A phenylalanine on an edge of the target's strands, close to a helical surface, is the landmark of this site. The target is a Pseudomonas protein of the antibiotic biosynthesis monooxygenase family, and the binder is a nanobody. Every structure and outcome here is computed, and none is measured.

Target: MHINAINTLEVRFAEEPDDSFEQRLAVYRERFEAEQGCVGFSVSRSQLEPHLWLLTGHWANAAQMTEHFHTEGMTELVRELVEYQASVNFASFSKVITED

Starting nanobody: QVQLVESGGGSVQAGGSLRLSCAASGYGLSRLSFGWFRQAPGKEREGVAALYTGSGSTYYADSVKGRFTVSLDNAKNTVYLQMNSLKPEDTALYYCAAFLNSPGYPGPFGIVLYWGQGTQVTVSA

The two are predicted to dock like this:
């Protein structure tokens, strides 16, 4: 599948998350990668700001990405982040340069 | 975890008024905005009003604009929906919602994280 849309969750933790929370993030990643149209989902930490994390979804199209926003898994993840006292900023992007 | 408990629903004749309340409790409330949704039988749940916690601004669906007012009592963590000039088409189960609003998330309600159980509003002709 080609990537035609991406979404990001920019997450700033008040304190660096523990191993238990990181393991739960891995479970969310696996759930999201099983969703229709998901090409990949990554969890990354800023190289310069260890409390700043970036969660990125890669999608075959914008419609499938938008459907993901309303899934129980996405809701559960964001709920956990809020309860963990993290700041969460959303962004979504469409592919601009298309050669095929 | 956040809990939302609605109250104030009931039956009223067209042209009447009702005030719904939603008591919010739990951890993380200060980061959340609040809104009201409704669902009539056989229809999809629709958002009717939102209050954005940071800016204090509001949103209203066109069908309720000018008739409904949303407000928040910060001291009581209670969200209100004042419904005036009620019409039979306002008959629905009304849900309080707590959501995270972000500029990058589409729509006026962002991502809804918590729902109340709902309170019934019935408007007779």
């Amino acid at each position: 599948m080609h990537i035609n849309a991406i979404n990001t969750l920019e997450v700033r933790f008040a304190e660096e998350p523990d191993d238990s929370f990181e393991q739960r993030l891995a479970v969310y990643r696996e759930r999201f990668e099983a969703e229709q149209g998901c090409v990949g989902f990554s969890v990354s930490r800023s190289q310069l700001e260890p409390h700043l994390w970036l969660l990125t979804g890669h999608w075959a199209n914008a419609a499938q990405m938008t459907e993901h926003f309303h899934t129980e898994g996405m809701t559960e993840l964001v709920r956990e982040l809020v309860e963990y006292q993290a700041s969460v900023n959303f962004a979504s992007f469409s592919k601009v340069i298309t050669e095929d | 975890q956040v809990q939302l408990v609605e109250s104030g629903g009931g039956s009223v004749q067209a042209g009447g008024s009702l005030r719904l309340s939603c008591a919010a409790s739990g951890y993380g409330l200060s980061r959340l905005s609040f809104g009201w949704f409704r669902q009539a039988p056989g229809k999809e749940r629709e958002g009717v009003a939102a209050l954005y916690t940071g800016s204090g601004s509001t949103y209203y669906a066109d069908s309720v604009k000018g008739r409904f007012t949303v407000s928040l009592d910060n001291a009581k963590n209670t969200v209100y929906l004042q419904m005036n000039s009620l019409k039979p088409e306002d008959t629905a189960l009304y849900y309080c919602a707590a959501f995270l609003n972000s500029p990058g998330y589409p729509g006026p309600f962002g991502i809804v994280l918590y729902w109340g159980q709902g309170t019934q509003v019935t408007v007779s002709a």

Numbering is sequential along each chain. Residues numbered 66 to 92 below are the target's, and all others are the binder's. Each step mutates the template, meaning the best design so far.

Problem. In CDR3, Y114 rests on target R79 and hydrogen-bonds to E83. Is Y114W predicted to bind less well than the template?

Solution. No, better, and it becomes the template. Tryptophan gives up the hydrogen bond but covers R79, V82 and E83, while binder V2 gains a backbone hydrogen bond to E83. The broader ring probably suits this helix face.

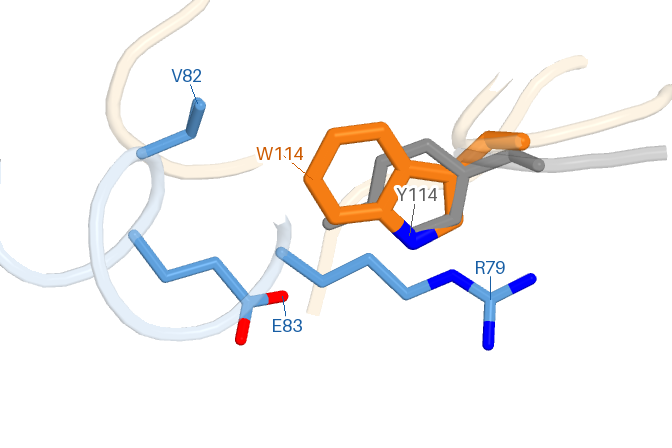
Y114W beside target R79, V82 and E83, with the old side chain gray, the new one orange and the target blue. Each close-up shows one of several predicted models, with close polar atoms joined by dashes; the text goes by what most predictions agree on, which may be fewer bonds.

Problem. G28 in CDR1 grazes target V82 and Q85, and I111 in CDR3 lies against F90. How does G28P/I111E alter predicted recognition?

Solution. It worsens greatly, with no reliable docking arrangement. Proline may strain the loop, or glutamate may be unwelcome beside an aromatic ring.

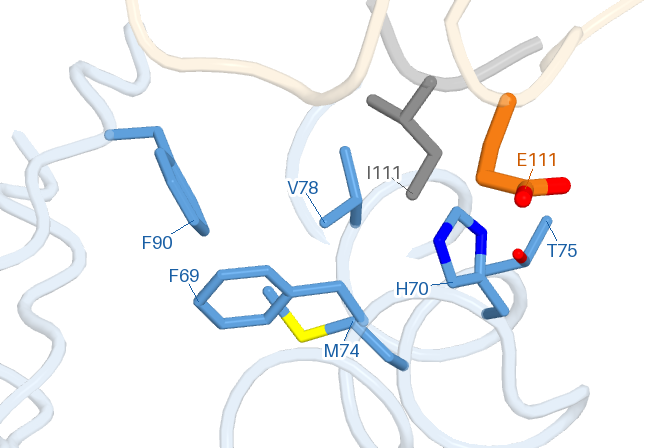
I111E with target F69, M74, V78 and F90.

Problem. In CDR1, Y27 touches target E83, while R31 touches Q85 and A86 and hydrogen-bonds to their backbones. For Y27L/R31H, indicate the direction of any predicted change in binding.

Solution. Upward, and both mutations enter the template. L27 still touches E83. H31 keeps the bond to Q85, loses that to A86 and adds contact with S87. A compact ring may fit this loop better, though either mutation could be responsible.

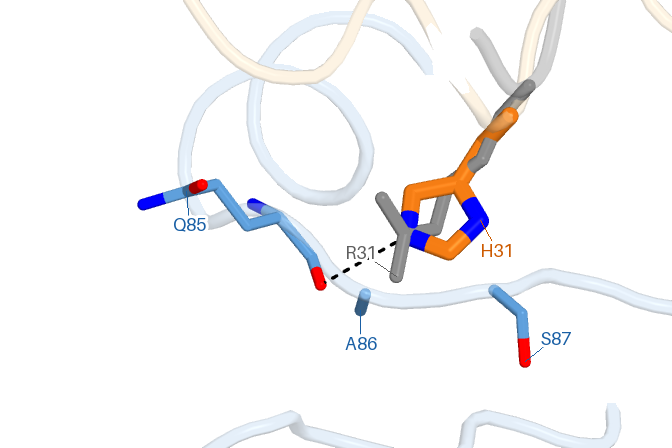
R31H beside target Q85, A86 and S87.

Problem. In CDR3, P103 brushes target N89 and F90, while L113 sits on V78 and R79, its backbone hydrogen-bonded to R79. Is P103N/L113F predicted to bind less well?

Solution. Yes, much less well. N103 makes only glancing contact, and F113 packs against T75 and V78. Binder S102 loses its bond to F90, and L27 and W114 leave E83. Either mutation may unsettle the loop.

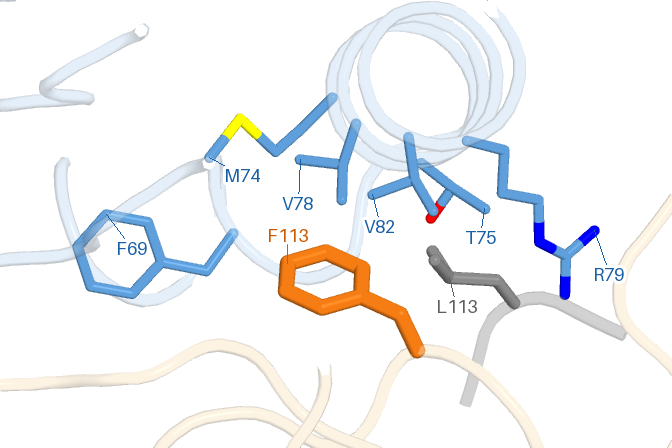
L113F with target T75, V78, R79 and V82.

Problem. L27 touches target E83, and L100 in CDR3 touches F90. How does L27M/L100M alter predicted recognition?

Solution. It is essentially unchanged, so the template stays. M27 adds Q85, and M100 adds V82 and V88. Flexible methionines seem to fit, but extra contacts need not bring a gain.

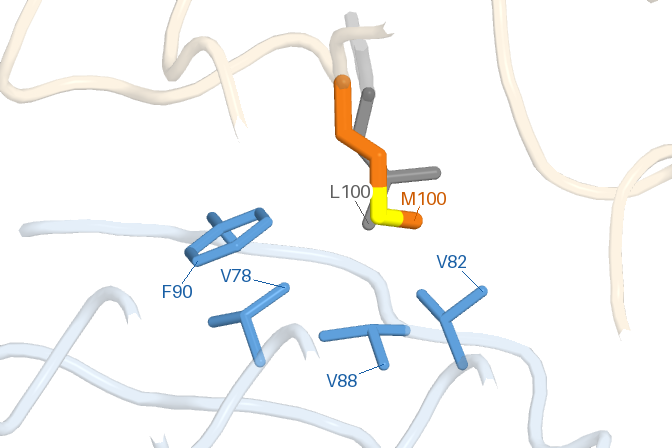
L100M among target V78, V82, V88 and F90.

Problem. From the same leucines, on target E83 and F90 respectively, indicate the direction of any predicted binding change for L27Y/L100I.

Solution. Downward. Y27 still touches E83, and I100 touches V82 and F90. The contacts do not explain the decline, which could come from restoring tyrosine or from isoleucine's branching near the backbone.

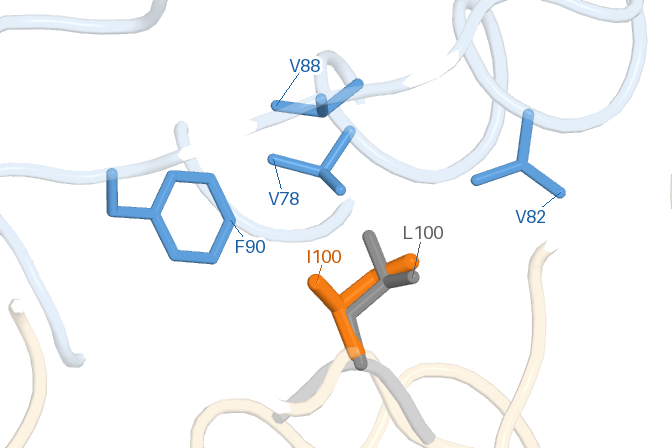
L100I among target V78, V82, V88 and F90.

Problem. L113 packs against target V78 and R79. Is L113I predicted to bind less well?

Solution. Yes, far less well. Isoleucine keeps V78 and the backbone bond but stops packing against R79, and binder V2 and L27 lose E83. Since the two side chains are isomers, shape appears to matter beyond hydrophobicity.

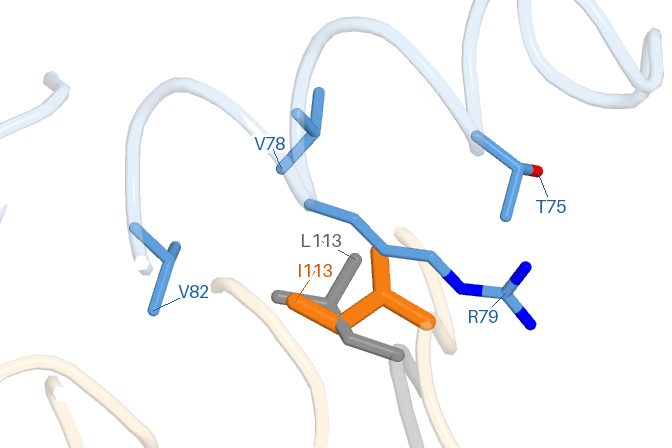
L113I beside target T75, V78, R79 and V82.

Problem. L32 in CDR1 touches target V82. Y105 in CDR3 lies against F69 and F90 and hydrogen-bonds to the F69 backbone. How does L32I/Y105G alter predicted recognition?

Solution. It worsens sharply. I32 keeps V82, but G105 makes no lasting contact, the binder shifts, and its Q1, V2 and L27 lose E83. Removing the ring is a plausible cause, though not an isolated one.

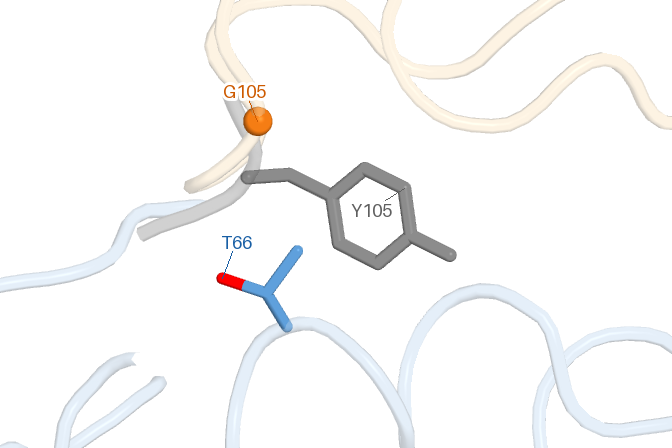
Y105G near target T66, with the old binder laid onto the new pose.

Problem. G28 only skims target V82 and Q85. For G28L, indicate the direction of any predicted change in binding.

Solution. Steeply downward. Leucine finds no steady partner, and the backbone bonds from binder Q1 and V2 to E83 disappear. The loop may need glycine's small size or flexibility.

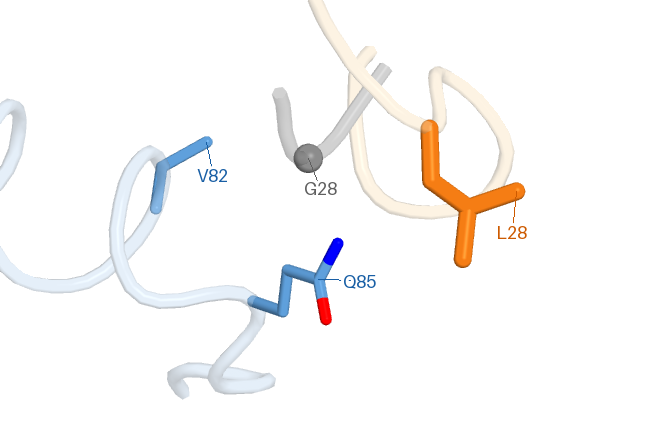
G28L near target V82 and Q85.

Problem. L113 rests on target V78 and R79. Is L113D predicted to bind less well?

Solution. Yes, far less well, and the complex has no dependable pose. Although R79 offers an opposite charge, a carboxylate against V78 is probably costly to strip of water.

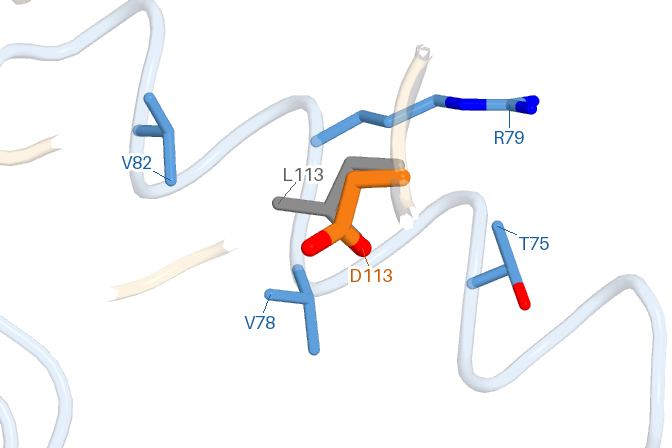
L113D laid onto the template's pose, with target T75, V78, R79 and V82.

Problem. How does L113R, replacing that same leucine on target V78 and R79, alter predicted recognition?

Solution. It worsens greatly, again without a trustworthy pose. Arginine would put charge on a nonpolar patch and might also repel R79.

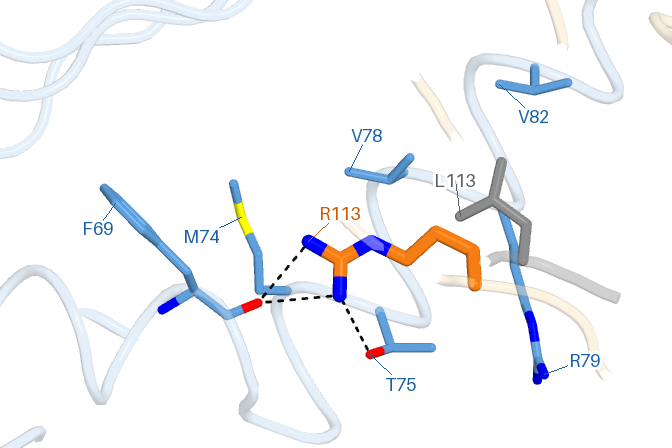
L113R with target M74, V78, R79 and V82.

Problem. W114 covers target R79, V82 and E83. For W114D, indicate the direction of any predicted change in binding.

Solution. Strongly downward. Aspartate forms a salt bridge with R79, but the ring's packing is gone, as is the bond from binder V2 to E83. One ion pair apparently cannot replace that broad surface.

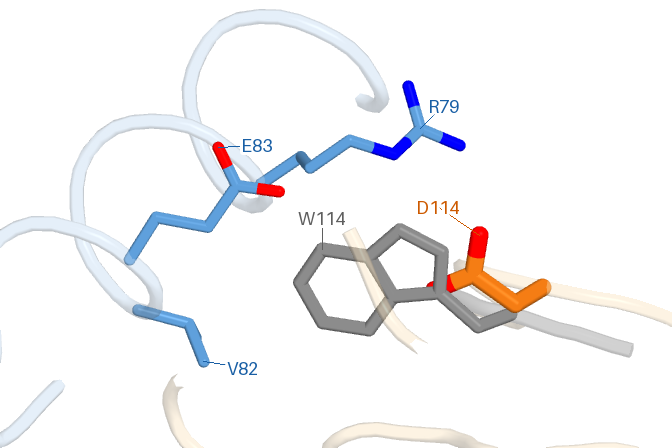
W114D beside target R79, V82 and E83.

Problem. Is L113E, which replaces the leucine on target V78 and R79 with a longer acid than aspartate, predicted to bind less well?

Solution. Yes, much less well, and its placement is uncertain. Extra reach does not help, suggesting that this spot rejects charge of either sign.

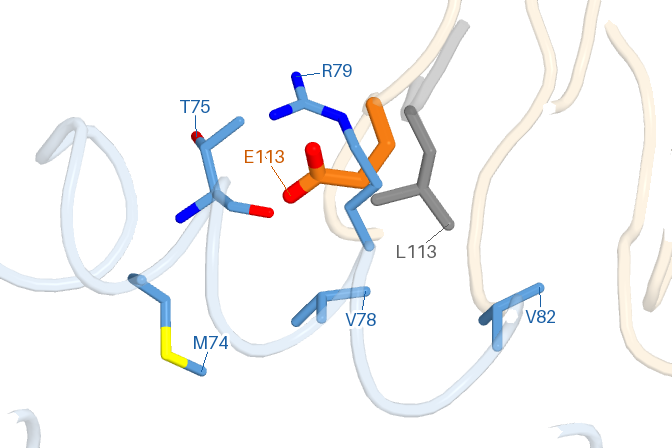
L113E with target T75, V78, R79 and V82.

Problem. L100 touches target F90. How does L100F alter predicted recognition?

Solution. It worsens. Phenylalanine reaches V78, V88 and F90, but binder V2 loses its bond to E83. A rigid ring may fit this hollow less easily than leucine or methionine.

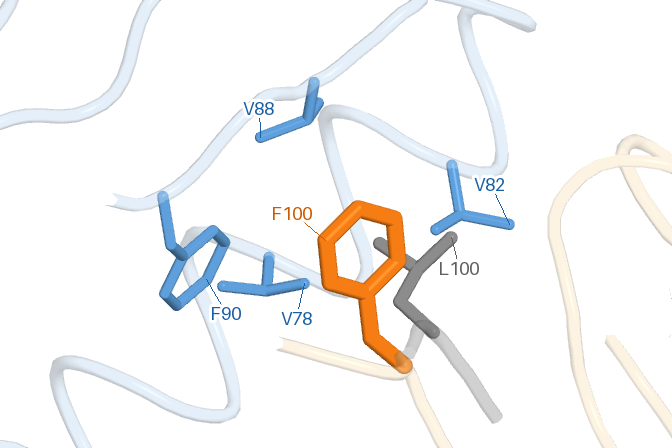
L100F among target V78, V82, V88 and F90.

Problem. L32 touches target V82, and P103 lightly meets N89 and F90. For L32Y/P103Y, indicate the direction of any predicted change in binding.

Solution. Sharply downward, with no convincing pose. Tyrosine may crowd V82, or losing proline may loosen CDR3; the pair cannot separate these explanations.

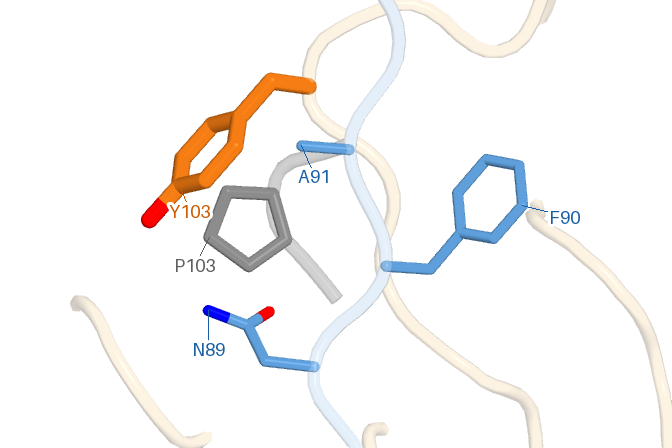
P103Y near target N89, F90 and A91.

Problem. G28 has only faint contact with target V82 and Q85. Is G28I predicted to bind less well?

Solution. Yes, far less well. Isoleucine gains no stable contact, and binder V2 loses its bond to E83. As with leucine, the added bulk probably disturbs the loop.

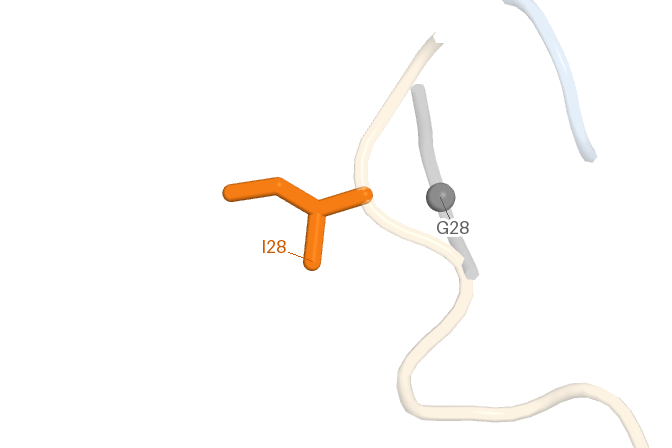
G28I, with the old binder laid onto the new pose and no target residue close enough to draw.

Problem. L27 touches target E83, while Y105 contacts F69 and F90 and bonds to the F69 backbone. How does L27G/Y105A alter predicted recognition?

Solution. It worsens greatly. G27 merely brushes V82 and Q85, and A105 retains only F90. Lost packing at either end of the site could account for this.

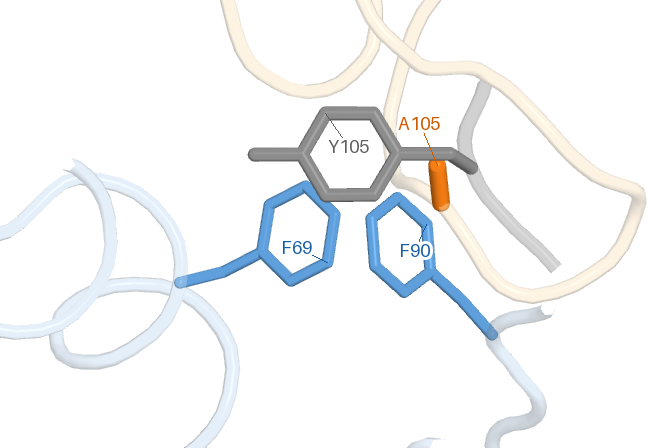
Y105A beside target F69 and F90.

Problem. I111 touches only target F90. For I111Y, indicate the direction of any predicted change in binding.

Solution. Strongly upward, and it becomes the template. Tyrosine packs against F69, T75, V78 and F90, and hydrogen-bonds to T75 and to the backbones of F69 and T75. Binder L100 trades F90 for V82. The ring probably fills space that isoleucine leaves open, while its hydroxyl finds polar partners.

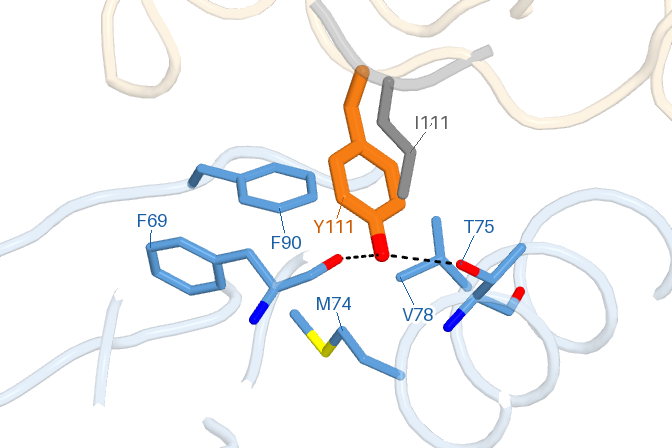
I111Y among target F69, M74, T75, V78 and F90.

The best design carries Y27L/R31H/I111Y/Y114W. It has a confidently modelled interface and is predicted to bind far better than the starting nanobody.

Final nanobody: QVQLVESGGGSVQAGGSLRLSCAASGLGLSHLSFGWFRQAPGKEREGVAALYTGSGSTYYADSVKGRFTVSLDNAKNTVYLQMNSLKPEDTALYYCAAFLNSPGYPGPFGYVLWWGQGTQVTVSA

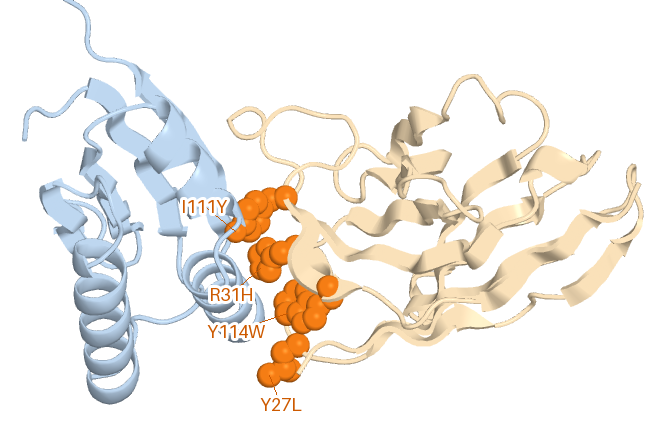
The final complex, with the target pale blue, the binder pale orange and the mutated side chains as orange spheres.

The predictions favor aromatic cover for target F69 and F90, supplied by binder Y111 and Y105, with S102 bonding to the F90 backbone. Along the target helix from V78 to E83, they favor leucine at binder position 113 and tryptophan at 114, with the backbones of Q1 and V2 reaching E83. Position 100 suits leucine or, apparently, methionine. In CDR1, L27 and H31 are favored as a pair, alongside glycine at 28, with L32 resting on target V82.

The predictions argue against charge or isoleucine at 113, aspartate at 114, bulk at 28 and phenylalanine at 100. Shrinking Y105, replacing P103 or L32, and placing an acid at 111 also look risky, though each appears only alongside another mutation.